The target is the anti-sigma F factor antagonist from Eubacteriales, a protein of the kind that helps regulate sporulation. Its site is a largely hydrophobic surface built from helices and the loops beside them, with charged residues around the rim.

Target sequence: MHVKFQMTDDILIASVFGELDHHSAAAVRDEIDQTMEAFQCRHLILDFEKVTFMDSSGIGVVLGRYNKVTRKDGRIFLAGCSEFVEKILYMAGVFSLVDRQKNVQDALCLLKGQRQMQMEVSASGE

The starting binder is a three-helix minibinder of 69 residues: SEDDFTEEELEMIFGPEYFKKRLERMKKAREEGEEEALKELEEEAKKIQEEHKKNLKEAMKKREEKANQ

The binder's first two helices lay F14, F19, L23 and M26 across a patch that includes target I59, F84, I88, M91 and A92. Its third helix runs from target K87 past Y90 toward L97 and Y66, while its acidic N-terminal loop meets target R65, K68 and R71.

All structures and outcomes here are computed predictions, plausible but untested by experiment. Each candidate is made from, and compared with, the parent sequence, meaning the best design so far. Edits always refer to the binder.

## Candidate 1: M26F

If M26F is made, binding to the target is likely to be poorer. M26, on helix 2, lies against target F84 and M91, and the phenylalanine variant cannot be placed with confidence. A flexible methionine probably fits between those side chains more easily than a rigid ring does.

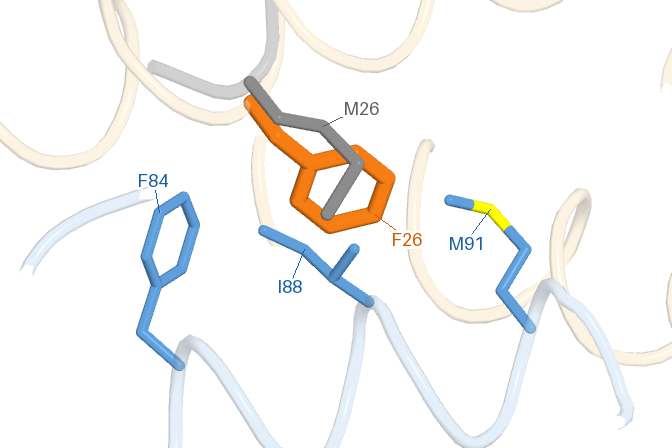
M26F beside target F84, I88 and M91, with the old side chain gray, the new one orange and target residues blue. Here and below, any dashes link polar atoms that lie close in one sampled model; the text follows the consensus of the predictions, so the two can differ.

## Candidate 2: L38W+Q49I+L56I

Checked in silico, L38W+Q49I+L56I looks like a downgrade. On helix 3, L38 only grazes target F84, Q49 hydrogen-bonds to the backbone of target Y90, and L56 rests on target L63 and L97. Isoleucine cannot make that hydrogen bond, and beta-branching suits a helix less well, but without a reliable pose I cannot single out an edit.

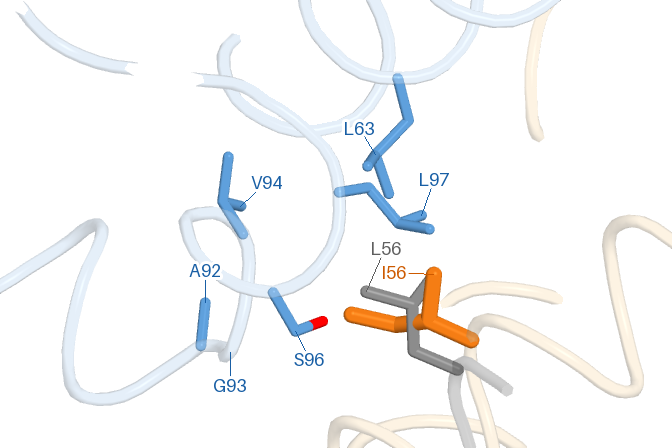
L56I among target L63, A92, G93, V94, S96 and L97.

## Candidate 3: R30M

With R30M in place, the target is predicted to be engaged far worse than by the parent sequence. R30, on helix 2, leans on target F84 and hydrogen-bonds to the backbone of target T52. The variant's placement is uncertain, but methionine could supply only the packing, which suggests the polar tip matters.

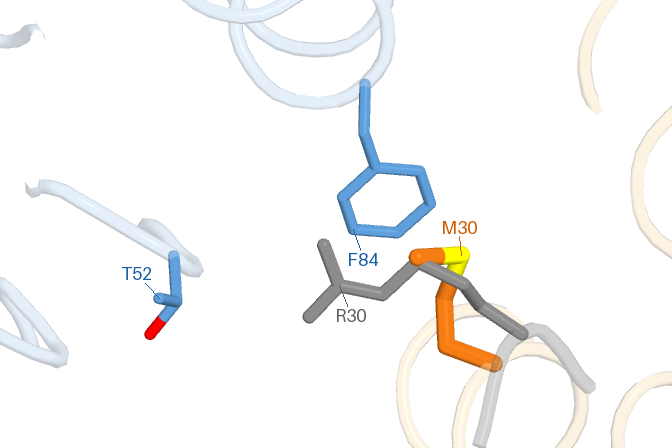
R30M overlaid on the parent pose, with target T52 and F84.

## Candidate 4: K27R

Modelled engagement of the target by the K27R variant intensifies greatly. Like the lysine, this helix 2 arginine forms a salt bridge with target E19 and lies against target F53. Elsewhere, binder I48 reaches target M91 and binder E31 no longer sits near the like-charged E19, although Q49 loses its hydrogen bond to the target backbone.

My inference is that the broad, flat guanidinium serves a carboxylate and a neighboring ring better than an amine does. K27R is carried forward into the parent sequence.

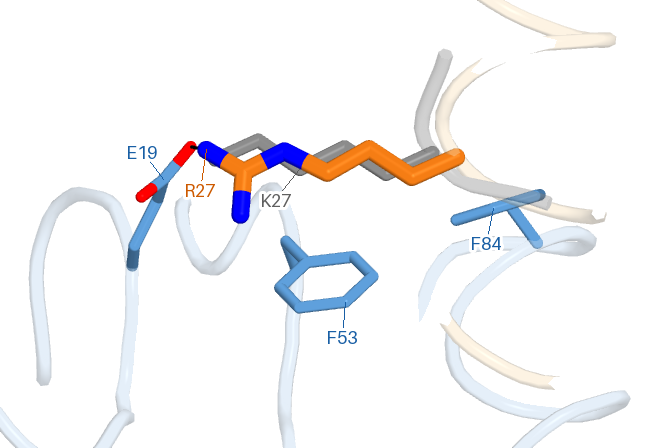
K27R with target E19, F53 and F84.

## Candidate 5: R27I

If R27I is made, binding is likely to be much poorer. Isoleucine gives up target E19 and F53 and touches target F84 instead, and binder R30 loses its hydrogen bond to target T52. New hydrophobic contacts from binder F14, F19 and L23 apparently cannot replace these polar anchors.

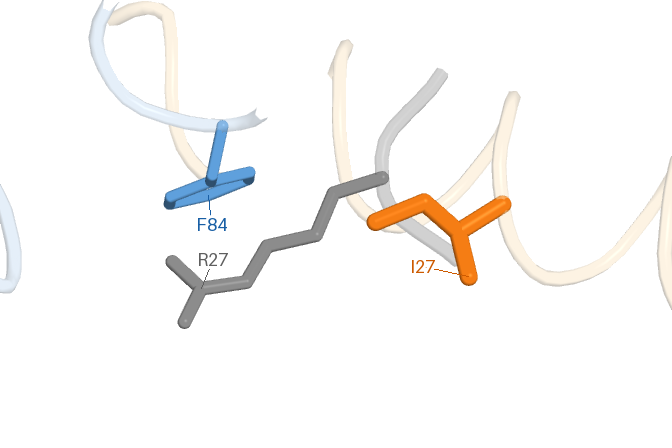
R27I beside target F84, with the old binder overlaid on the new pose.

## Candidate 6: R27L+L56M+M60Q

In silico, R27L+L56M+M60Q looks like a major downgrade. Leucine at 27 cannot pair with target E19. On helix 3, the other edits alter side chains that covered target L63, Y66, N67 and L97. No dependable pose emerges; the missing charge fits the R27I result, but all three edits may contribute.

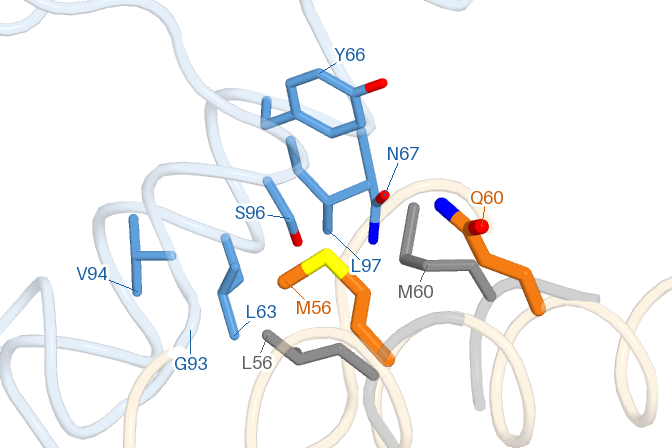
L56M+M60Q overlaid on the parent pose, near target L63, Y66, N67 and L97.

## Candidate 7: R27A+E42R+R63N

With R27A+E42R+R63N in place, the target is expected to be engaged far less well. Alanine removes the partner of target E19, and E42R puts a positive charge where helix 3 had a salt bridge to target K87. R63 only brushed target N67. The two salt bridges are the natural suspects, though the complex is too uncertain to inspect.

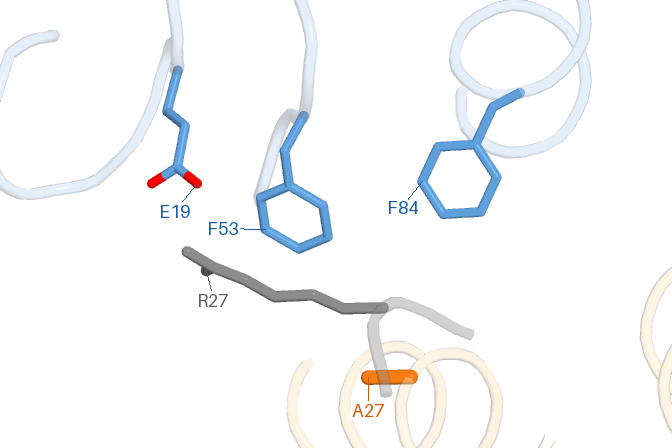
R27A overlaid on the parent pose, with target E19, F53 and F84.

## Candidate 8: L23F+M26E+L56V

Predicted engagement by the L23F+M26E+L56V variant wanes sharply. L23 and M26 sit at the heart of the interface, together covering target D55, F84, I88 and M91. The edits add bulk and charge to this mostly greasy patch and shorten the side chain facing target L63 and L97. Any of them could explain why the binder finds no clear position.

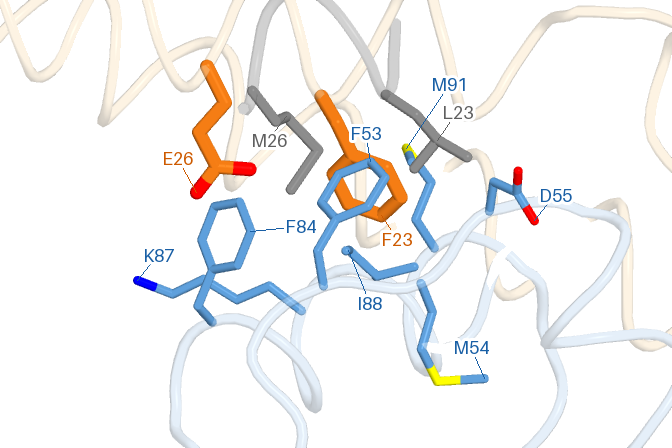
L23F+M26E overlaid on the parent pose, near target F53, D55, F84, I88 and M91.

## Candidate 9: D3S+L10T+L23N

If D3S+L10T+L23N is made, binding is likely to be far poorer. D3 formed a salt bridge with target R71, L10 on helix 1 covered target G60, and L23 met target I88 and M91. The new geometry is unresolved, but losing a charge while making two leucines polar plausibly costs both rim and core.

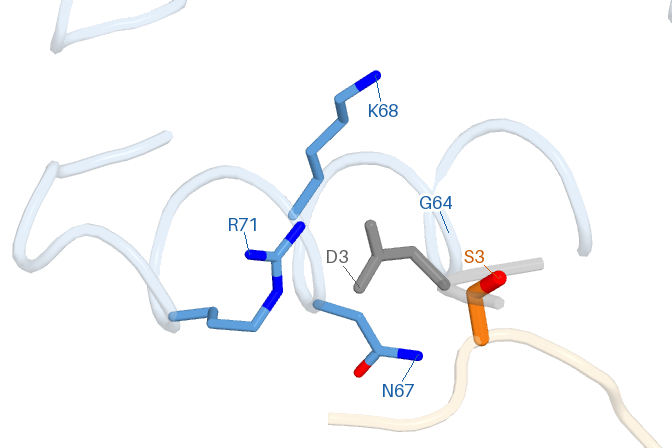
D3S overlaid on the parent pose, with target G64, N67, K68 and R71.

## Candidate 10: D3G

Checked computationally, D3G looks like a severe downgrade. Besides pairing with target R71, this loop aspartate lies against target N67 and K68 and makes a backbone hydrogen bond to N67. The glycine variant has no trustworthy pose. It probably suffers from losing the acid beside a basic patch, and perhaps from a floppier loop.

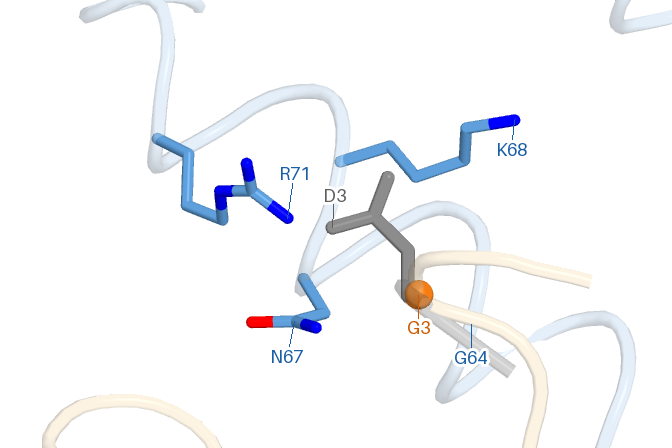
D3G with target G64, N67, K68 and R71.

## Candidate 11: D3G+R30M+M60R

With D3G+R30M+M60R in place, modelled engagement is far worse than for the parent sequence. D3G and R30M each did badly alone, and M60R adds a charge where methionine lay on target Y66, N67 and L97. The binder is again poorly located, and the arginine's own effect cannot be separated out.

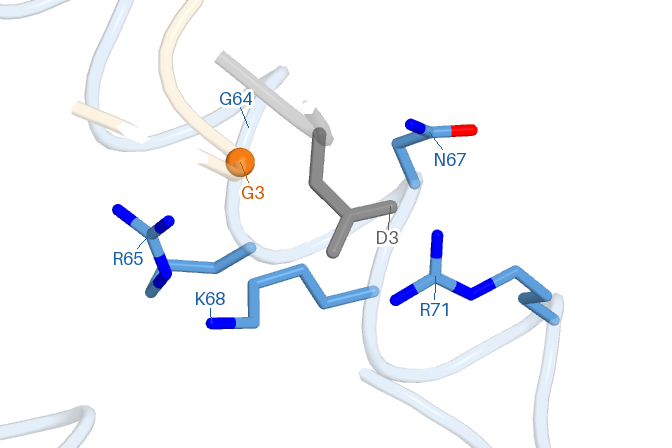
D3G with target G64, R65, N67, K68 and R71.

## Candidate 12: H52L

Computed engagement by the H52L variant falls steeply. H52, on helix 3, touches target M91 and A92 and hydrogen-bonds to the M91 backbone, whereas leucine keeps only A92. Binder I48 and Q49 also leave M91, although Q49 gains hydrogen bonding to target Y90. In this background, a looser hold around M91 seems the likely cost.

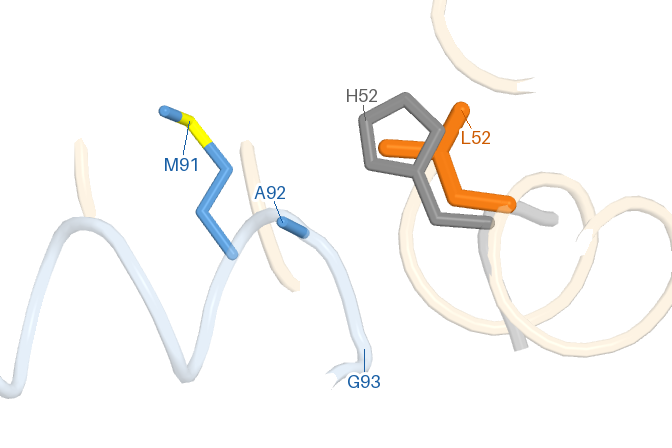
H52L with target M91, A92 and G93.

## Candidate 13: D4T+R30K+M60G

If D4T+R30K+M60G is made, binding is likely to be much weaker. Threonine removes a like charge near target D33, but also the partner of target R65. Lysine may not reach the backbone of target T52 as R30 did, and glycine strips helix 3 of a side chain that covered target Y66. With no settled pose, these remain possibilities.

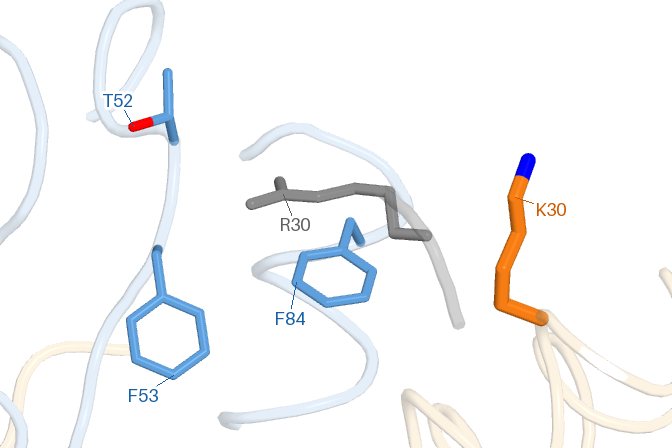
R30K overlaid on the parent pose, with target T52, F53 and F84.

## Candidate 14: E7D+P16L+H52L

Checked in silico, E7D+P16L+H52L looks like an upgrade. Position 7, on helix 1, makes no lasting target contact before or after. L16, on helix 2, just grazes target S56, and L52 now rests on target G93 in place of the histidine's M91 and A92. In the loop, D4 gains a salt bridge to target R29 and escapes target D33, F5 settles on target G64, and D3 releases target N67.

Since H52L alone did badly, its companions evidently change the context. Replacing a proline early in helix 2 might let the N-terminal region reseat, but no candidate isolates that. All three edits join K27R in the parent sequence.

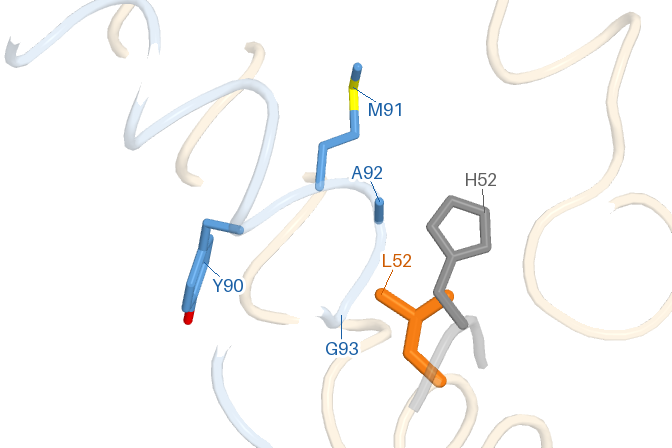
H52L with target Y90, M91, A92 and G93.

## Candidate 15: F14M

With F14M in place, the target is predicted to be engaged far worse than by the new parent sequence. The helix 1 ring spans target S56, I59 and A92, while methionine holds only I59. Farther off, binder R27 loses its salt bridge and R30 its hydrogen bond, so the ring may help seat the whole binder.

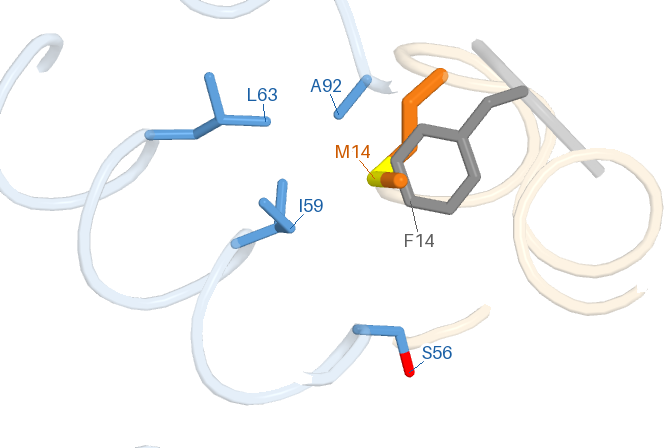
F14M with target S56, I59, L63 and A92.

## Candidate 16: R22F

Modelled engagement by the R22F variant wanes markedly. Either side chain on helix 2 lies against target M91, so the local contacts do not explain the result. The loop does lose the D4 bridge to target R29 and the F5 contact with target G64, which hints at an indirect effect.

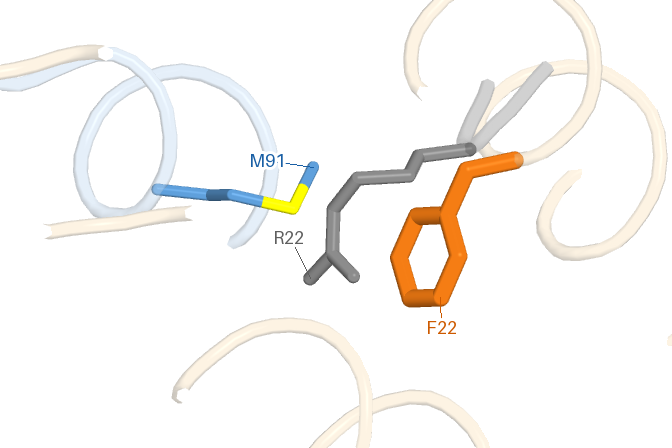
R22F beside target M91.

## Candidate 17: F14L+R30K+E58K

If F14L+R30K+E58K is made, binding is likely to be poorer. L14 retains target A92 but not S56 or I59. K30 still leans on target F84 but makes no hydrogen bond to target T52, and position 58 has no steady contact either way. The first two edits probably share the cost, each preserving only part of the original role.

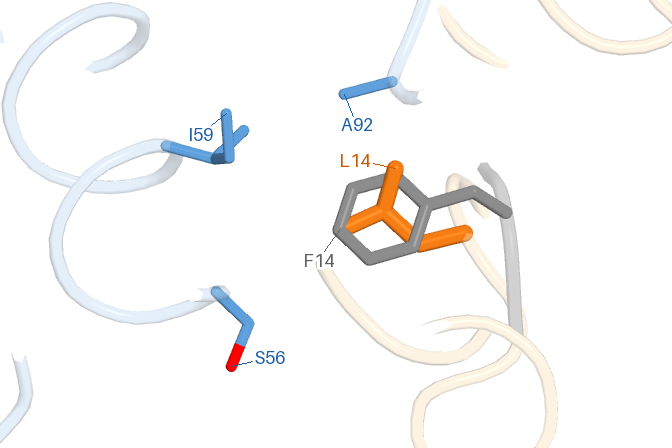
F14L with target S56, I59 and A92.

## Candidate 18: A45W

In silico, A45W looks like a large downgrade. The helix 3 alanine tucks against target Y90 and M91, while tryptophan keeps only M91. Binder L10 and F14 also come off target S56, and F5 off target G64. I suspect the indole is too large for so close an approach and shifts the binder.

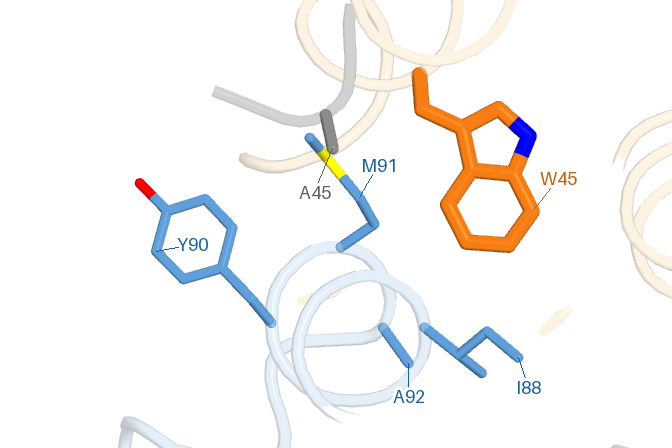
A45W with target I88, Y90, M91 and A92.

## Candidate 19: M26R+R27N+K53S

With M26R+R27N+K53S in place, predicted engagement is far worse than for the parent sequence. Arginine brings a charge where M26 nestled among target F84, K87, I88 and M91. Asparagine cannot form the salt bridge to target E19, and serine shortens the side chain that touched target S96. No convincing pose is available to apportion the loss.

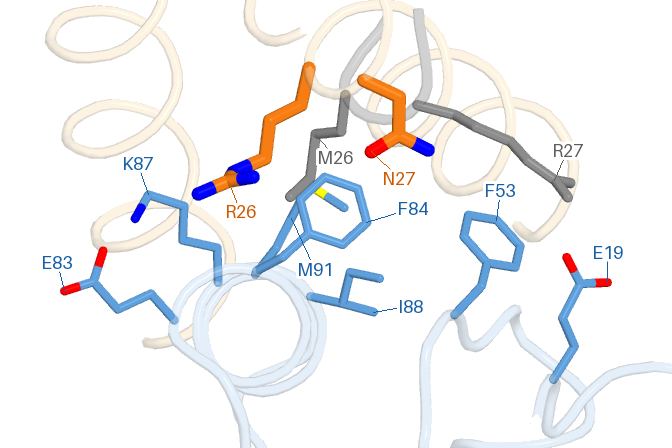
M26R+R27N overlaid on the parent pose, near target E19, F53, F84, K87, I88 and M91.

## The resulting design

The best design is candidate 14, which carries E7D+P16L+K27R+H52L and is predicted to bind far better than the start, with a confidently modelled interface.

Final sequence: SEDDFTDEELEMIFGLEYFKKRLERMRKAREEGEEEALKELEEEAKKIQEELKKNLKEAMKKREEKANQ

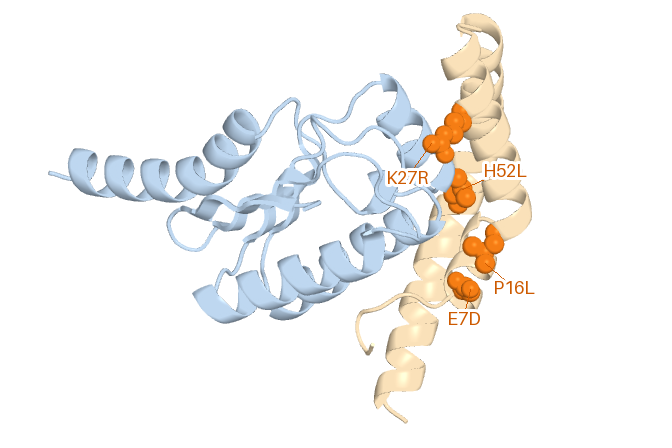
The whole final complex, with the target pale blue, the binder pale orange and side chains that differ from the start as orange spheres.

## What this target wants

The predictions favor a closely fitted hydrophobic center. Binder F14 and F19 cover target I59 and A92, L23 and a flexible M26 cover target I88 and M91, and a small A45 lets helix 3 approach target Y90. Binder L56 and M60 extend the packing to target L63, L97 and Y66, though neither was edited alone.

Around that center, they favor specific polar partners: arginine at binder position 27 for target E19 and F53, arginine at 30 for the backbone of target T52, and aspartate at 3 for target R71. Binder D4 pairs with target R29 and R65, and binder E42 with target K87, although those positions were changed only in combination. Arginine is also preferred to phenylalanine at 22, for reasons that remain unclear.

They argue against trading the polar anchors for hydrophobic or tiny side chains, putting aromatic bulk at 26 or 45, and removing the ring at 14. Polar or charged residues at 23 and 26 also look unwise, on the evidence of combined edits. Leucine at 52 is favored only in the company of E7D+P16L, so those edits are best kept together.